# A nanobody against a putative Se/S carrier protein-like domain

Covering a surface where leucine and methionine lie among glutamates and arginine is a chemical compromise: burying the hydrocarbon is favorable, but charged groups that lose their water need new partners. That is the problem posed by this largely helical site on a putative Se/S carrier protein-like domain-containing protein from Bacillales. Nothing here is measured: the structures are models, and each effect on binding is a computed judgment of the modelled interface.

The target sequence: MLIAFDSTQQALRAEMLLEYADIDIDIRPTPKEITAGCALSIEFPNEDLERVKPILREEKVEIRGLFQSSGSGYEMINF

The starting nanobody: QVQLQESGGGLVQPGGSLRLSCAASGDFDSIYAVGWYRQAPGHQRELVAVKSKGSDPFYTESVKGRFTISRDNARKMVYLQMNSLKPEDTAVYYCNALRARRGGSGLDLYEYWGQGTQVTVSS

A model of the two together, with the target as the first chain:
């Protein structure tokens, strides 16, 4: 799973919040097929999606979107 | 409060090296992330490198392998080592810091900028 951002500030805020929740995240370059204002994206395990969603909602993290990796690229999920 | 001041810019030939420095004053220990941005004339400011407490340094693709960001907490300094410089690296370079504060409404980050230092790569 990938989180894309329009703001580096929001990307780093999300990094801090997810690390505090002990979620295994990785900072990655935003894939070229995703239109976003920030070059940083956060990758996290698919099994953690239901832990990540409430953190983003409750802390009001501003994101471009949540994306699922597929064989043809990335698909934005409803959040 | 945090105040940032860059130094170390200048004129250098292609293939050369520069080390940019950013002196921080104030509450450096509360800084979660440090970074370098650059802006060339007629272009938007772009991220060059960022280092948070939680992750390895991130570099924009065009500088990866040539630039190294580092942080010295004892000296309250942030550095950008720039090697194998190219004409396209010509820009004003800005030091950036993000300070974390947990407030009543959640986690806030406060952003601080230096004044910038000019780097010119030209033969």
């Amino acid at each position: 799973m990938l989180i894309a951002f329009d703001s580096t500030q929001q990307a780093l805020r999300a990094e801090m919040l997810l690390e505090y929740a002990d979620i295994d995240i990785d900072i990655r370059p935003t894939p070229k097929e995703i239109t976003a204002g920030c070059a940083l994206s956060i990758e996290f395990p698919n099994e953690d999606l239901e832990r990540v969603k409430p953190i983003l909602r409750e802390e009001k993290v501003e994101i471009r979107g949540l994306f699922q990796s597929s064989g043809s690229g990335y698909e934005m999920i409803n959040f | 409060q945090v105040q940032l001041q860059e130094s170390g810019g200048g004129l250098v030939q292609p293939g050369g090296s520069l080390r940019l420095s950013c002196a921080a004053s104030g509450d450096f220990d509360s800084i979660y992330a440090v970074g370098w941005y650059r802006q060339a004339p007629g272009h938007q400011r772009e991220l060059v490198a960022v280092k948070s407490k939680g992750s390895d340094p991130f570099y924009t693709e065009s500088v990866k392998g040539r630039f190294t960001i580092s942080r010295d907490n004892a000296r309250k300094m942030v550095y950008l080592q720039m090697n194998s410089l190219k004409p396209e690296d010509t820009a004003v370079y800005y030091c950036n810091a993000l300070r974390a504060r947990r407030g009543g409404s959640g986690l806030d980050l406060y952003e601080y900028w230096g004044q910038g230092t000019q780097v010119t790569v030209s033969s």

Numbering runs sequentially along each chain, without an antibody scheme. Every replacement is in the nanobody, and each design is built on and compared with the working design, the best so far.

## CDR1 and CDR3 against the helical face

Tyr32Leu, in CDR1, reduces predicted binding. The tyrosine hydrogen-bonds to target Glu15 and rests against Met16, serving both the polar and the nonpolar character of the helix. Leucine has neither the hydroxyl nor the ring, and the complex can no longer be modelled with confidence, so tyrosine stays.

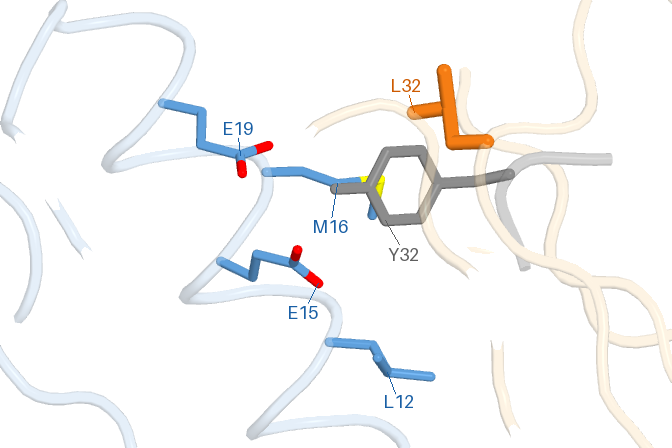
Tyr32Leu near target Leu12, Glu15, Met16 and Glu19, with the old side chain gray, the new one orange and target residues blue. These views use one predicted model apiece and draw its polar contacts as dashes; only those that persist from model to model count as bonds in the text.

Gly106Leu and Leu109Phe, made together in CDR3, improve predicted binding. Gly106 only grazes target Glu59, whereas leucine lies against both Glu59 and Lys60. Phe109 gives up a backbone hydrogen bond to target Gln9, but keeps Leu12 and Arg13 and extends to Met16. Between them, the nanobody's Leu107 gains contact with target Tyr20 and a backbone hydrogen bond to Glu59. The loop appears to cover more of the helical face, though neither replacement can be credited alone. Both enter the working design.

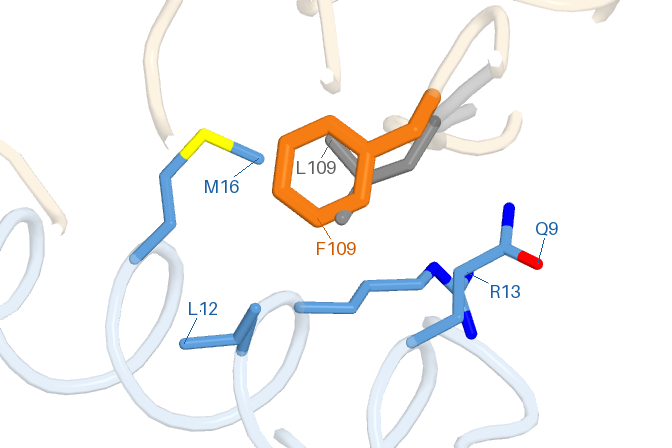
Leu109Phe with target Gln9, Leu12, Arg13 and Met16.

With Ala33Val in CDR1, predicted binding is sharply reduced. The alanine just reaches target Leu12, and the valine version has no reliable placement on the target. The branched side chain may crowd Leu12 or disturb its own loop, but the contacts cannot settle this. Alanine is retained.

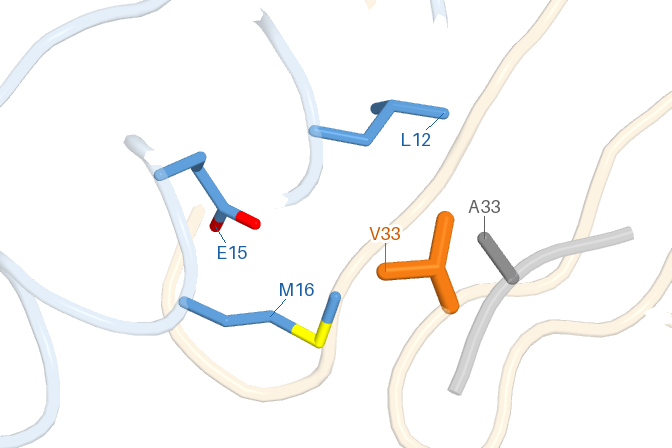
Ala33Val near target Leu12, Glu15 and Met16.

## The flanks and middle of the site

Phe58Leu, in CDR2, greatly reduces predicted binding. The ring lies across target Pro29, Ala39 and Leu40. Leucine keeps Pro29 and Leu40 and exchanges Ala39 for Ile27 and Arg28, while in CDR3 Leu107 loses target Tyr20 and Asp108 loses its packing against Arg13. Those distant changes suggest that the flat ring helps seat the whole nanobody, and it stays.

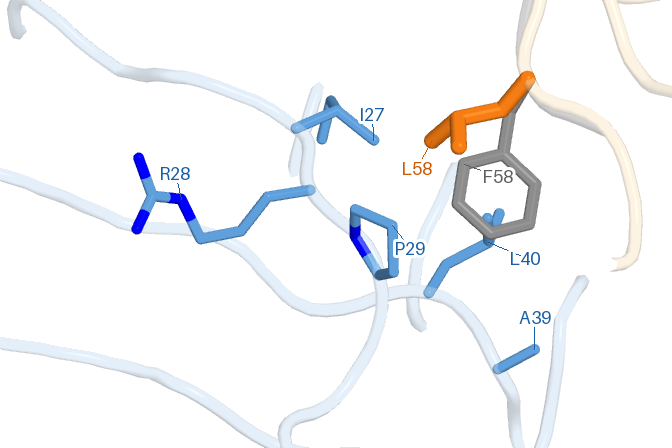
Phe58Leu among target Ile27, Arg28, Pro29, Ala39 and Leu40.

Combining Tyr32Ile in CDR1 with Phe109Gln in CDR3 leaves predicted binding severely reduced. In the working design, Tyr32 hydrogen-bonds to target Glu15 and Glu19, Phe109 covers Leu12 and Arg13, and both touch Met16. With a smaller aliphatic group and a polar amide in their places, no trustworthy arrangement emerges. The blame cannot be divided, and both rings are kept.

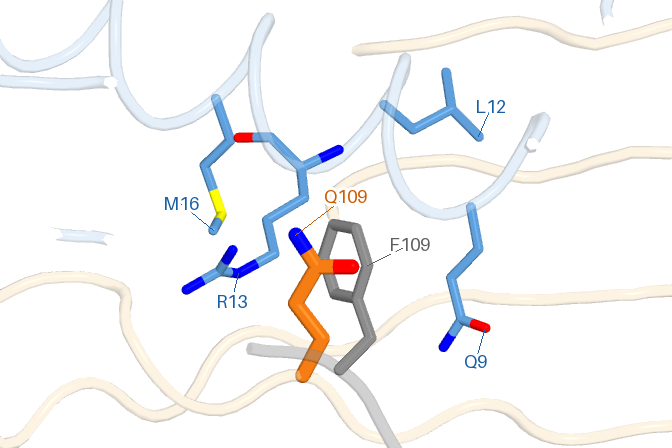
Phe109Gln near target Gln9, Leu12, Arg13 and Met16.

Ser55His, in CDR2, leaves predicted binding essentially unchanged. Serine hydrogen-bonds to target Glu15. Histidine preserves that bond, adds others to Glu19 and the Ile25 backbone, and leans against Ile25 and Ile27. There is evidently room for a larger donor, but the contacts do not explain why it brings no gain. Serine remains.

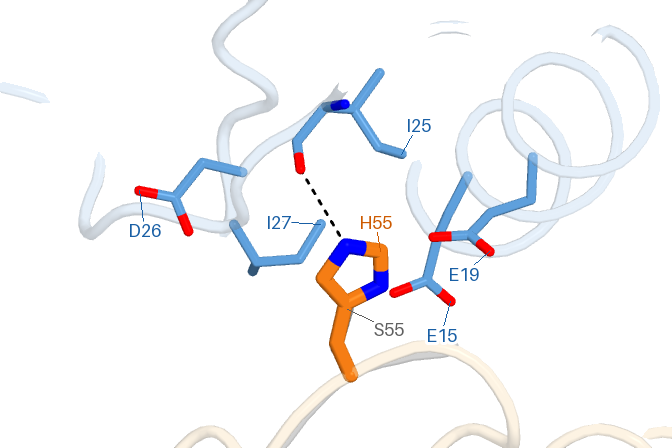
Ser55His with target Glu15, Glu19, Ile25 and Ile27.

Predicted binding is heavily reduced by Leu98Lys in CDR3. Leucine sits against target Gln9 and Leu12, and with lysine the model cannot place the nanobody convincingly. A likely cause is the cost of burying a charge beside Leu12 with no acidic partner among those neighbors. The replacement is dropped.

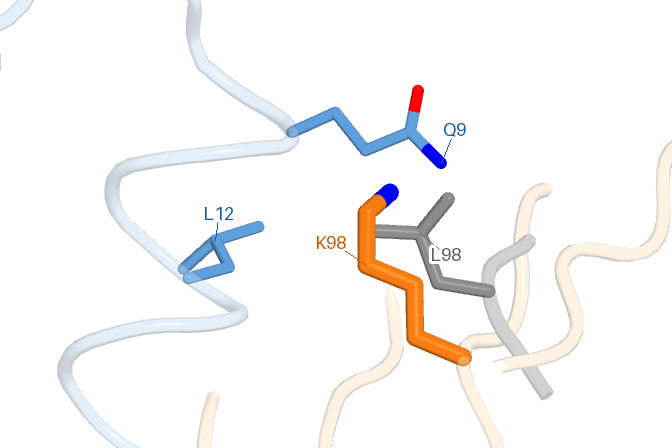
Leu98Lys beside target Gln9 and Leu12.

Val50Met with Gly54Arg, both in CDR2, also gives a large reduction in predicted binding. Methionine touches target Leu12 just as valine does. Arginine lies against Glu19, which glycine scarcely reaches, yet forms no salt bridge, and the nanobody's Asp108 again loses its packing with target Arg13. Crowding at 50 or lost backbone freedom at 54 could be responsible; neither replacement is kept.

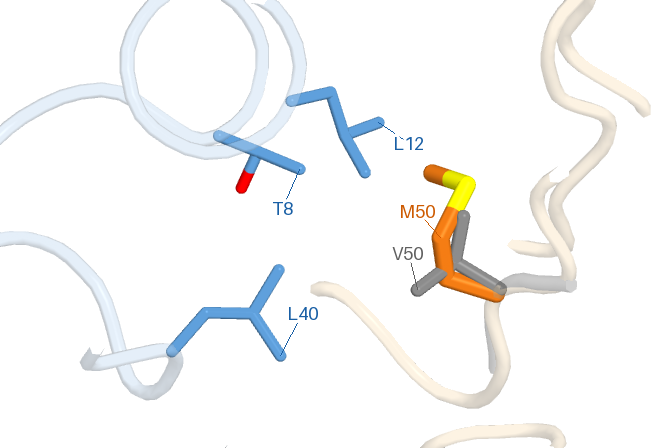
Val50Met near target Thr8, Leu12 and Leu40.

Leu106Met, in CDR3, makes no appreciable difference to predicted binding. Leucine rests on target Glu59 and Lys60, while methionine only brushes them and Arg13. Close packing here therefore seems to matter little, and the working design keeps leucine.

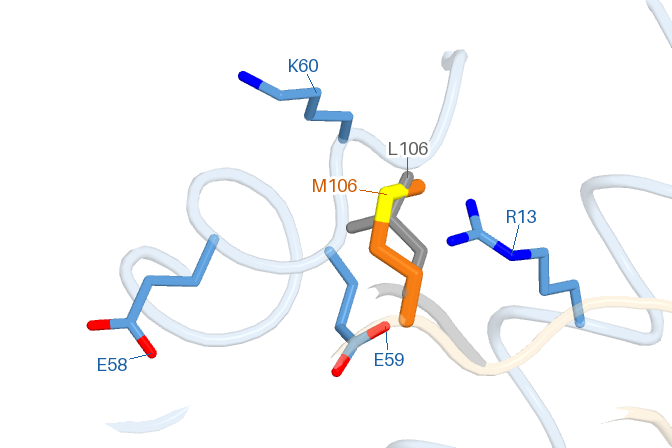
Leu106Met near target Arg13, Glu58, Glu59 and Lys60.

## Around the target's Glu15

Tyr32Phe reduces predicted binding. Phenylalanine still touches target Met16 and also meets Leu12, but the hydrogen bonds to Glu15 and Glu19 are gone. CDR3 loosens too, with Leu107 losing target Tyr20 and its backbone bond to Arg13. Since only the hydroxyl is removed, this is good evidence that a ring alone is insufficient beside these carboxylates. Tyrosine stays.

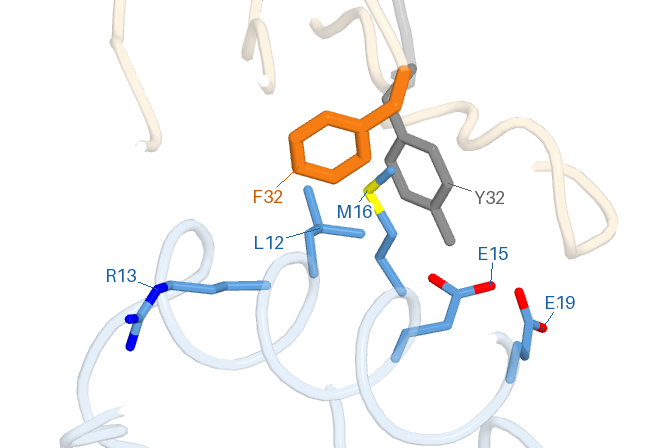
Tyr32Phe with target Leu12, Glu15, Met16 and Glu19.

For Ser52Lys in CDR2, predicted binding is reduced. Lysine exchanges serine's hydrogen bond to target Glu15 for salt bridges with Glu15 and Glu19, an attractive trade in isolation. However, the nanobody's Tyr32 and Ser55 both lose their hydrogen bonds to Glu15, and Val50 comes away from target Leu12. The long side chain seems to displace a network worth more than its salt bridges, and it is not adopted.

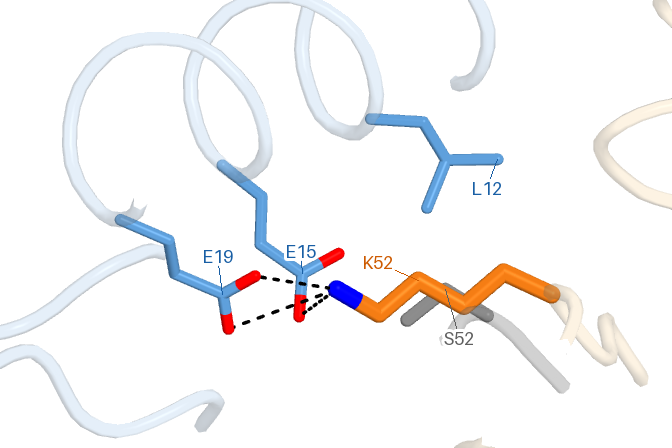
Ser52Lys near target Leu12, Glu15 and Glu19.

For Ser52Thr, predicted binding is improved. Threonine keeps the hydrogen bond to target Glu15 and adds nonpolar contact with it. The nanobody's Ser55 gains a backbone hydrogen bond and closer contact with the same glutamate, and Tyr32 reaches target Tyr20, although Asp108 packs less well with Arg13. The extra methyl probably fills a small space while leaving the neighboring donors in place. Thr52 joins the working design.

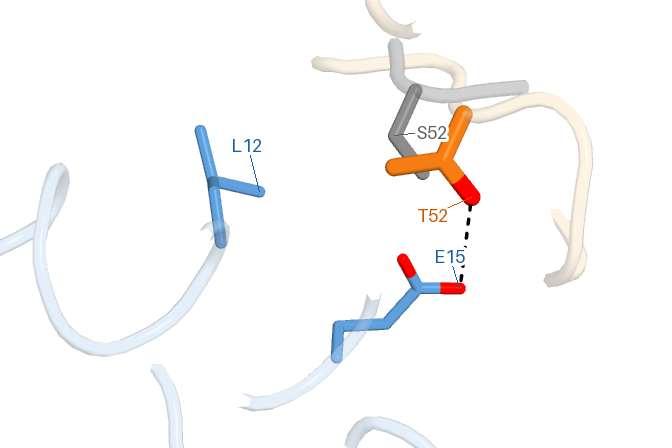
Ser52Thr beside target Leu12 and Glu15.

## The CDR3 loop and the CDR2 turn

With Leu106Ile, predicted binding holds steady. Isoleucine keeps the contact with target Glu59 and lets go of Lys60. Together with the methionine result, this suggests that the exact shape of the nonpolar side chain is unimportant here. Leucine remains.

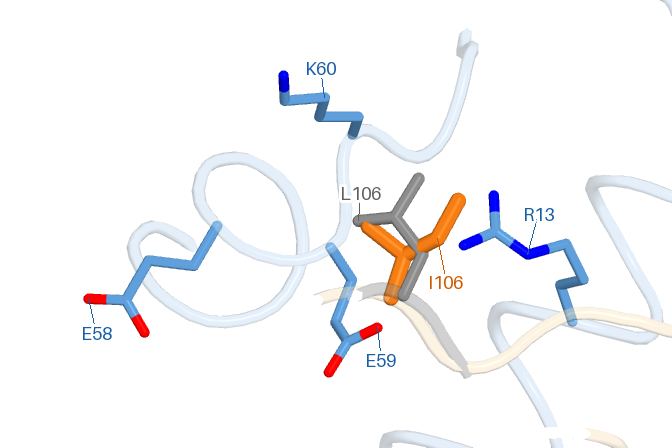
Leu106Ile near target Arg13, Glu58, Glu59 and Lys60.

Asp108Leu likewise leaves predicted binding about the same. The aspartate forms a salt bridge with target Arg13, which leucine hardly contacts. Such an ion pair may earn little more than it costs in lost hydration. With nothing gained, aspartate is retained.

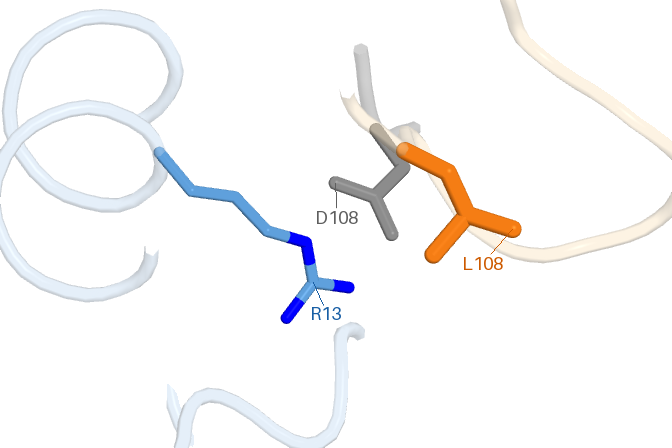
Asp108Leu beside target Arg13.

Gly54Leu in CDR2 and Leu107Gly in CDR3 together reduce predicted binding drastically. Leu107 lies across target Met16, Leu17 and Tyr20, with backbone hydrogen bonds to Arg13 and Glu59; glycine keeps only the bond to Arg13. Leu54 reaches target Glu19 and Tyr20, but the nanobody's Tyr32 loses Tyr20 and Ser55 loses its backbone bond to Glu15. Uncovering the nonpolar patch is a plausible cause, although both designs that replace Gly54 fare badly, so that position may contribute. Neither replacement is carried forward.

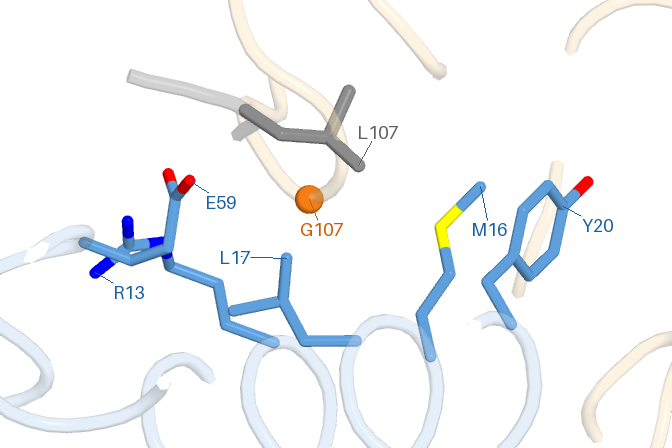
Leu107Gly with target Arg13, Met16, Leu17, Tyr20 and Glu59.

Ala100Pro, in CDR3, improves predicted binding. Both side chains touch target Met16, and the other shifts are modest: the nanobody's Asp108 trades its salt bridge with target Arg13 for packing, and Ser55 loses some contact with Glu15. The contacts offer no clear explanation, but proline restricts the backbone and may hold the loop in a suitable shape. Pro100 enters the working design.

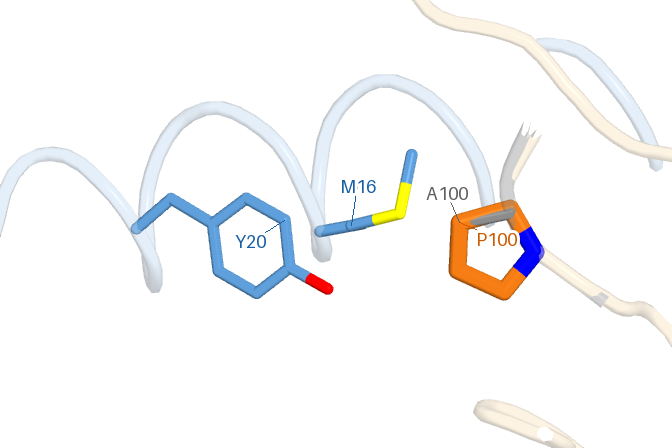
Ala100Pro near target Met16 and Tyr20.

Ser55Glu, in CDR2, reduces predicted binding. Serine hydrogen-bonds to target Glu15 through both side chain and backbone. Glutamate touches Glu15, Ile25 and Ile27, but loses those bonds and brings a negative charge close to Glu15, Glu19 and Asp26. Because the bulky histidine is tolerated, charge and lost hydrogen bonding are likelier causes than size. Serine stays.

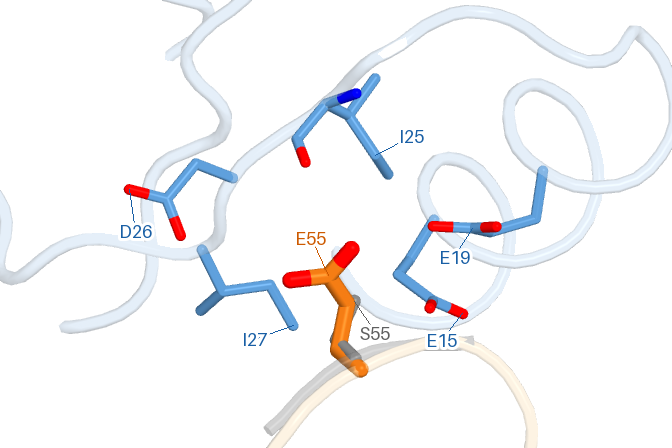
Ser55Glu among target Glu15, Glu19, Ile25, Asp26 and Ile27.

## The whole interface

The best design carries Ser52Thr, Ala100Pro, Gly106Leu and Leu109Phe. Its predicted binding is greatly improved over the start, and its interface is modelled with confidence.

The final nanobody: QVQLQESGGGLVQPGGSLRLSCAASGDFDSIYAVGWYRQAPGHQRELVAVKTKGSDPFYTESVKGRFTISRDNARKMVYLQMNSLKPEDTAVYYCNALRPRRGGSLLDFYEYWGQGTQVTVSS

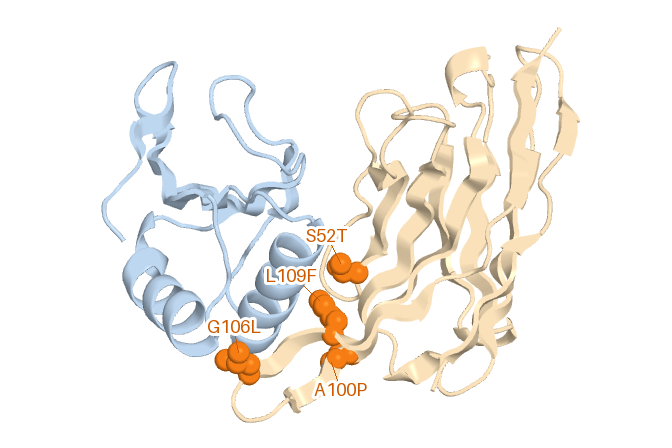
The final complex, with the target pale blue, the nanobody pale orange and the side chains that differ from the start as orange spheres.

The predictions favor nonpolar cover over the target's Leu12, Met16, Leu17 and Tyr20. The nanobody supplies it with Leu98, Pro100, Leu107 and Phe109, although the evidence for the last two comes from paired replacements. On the flank, target Pro29, Ala39 and Leu40 are better served by an aromatic ring at nanobody position 58 than by leucine. Around target Glu15, the models favor neutral hydrogen-bond donors: tyrosine at nanobody position 32, threonine at 52, and serine or histidine at 55.

Nanobody position 106 accepts leucine, isoleucine or methionine, and the salt bridge from 108 appears dispensable. The predictions argue against losing the Tyr32 hydroxyl, enlarging Ala33 to valine, putting lysine at 52 or 98, or bringing an acid to 55. More tentatively, they favor leaving Val50 and Gly54 alone.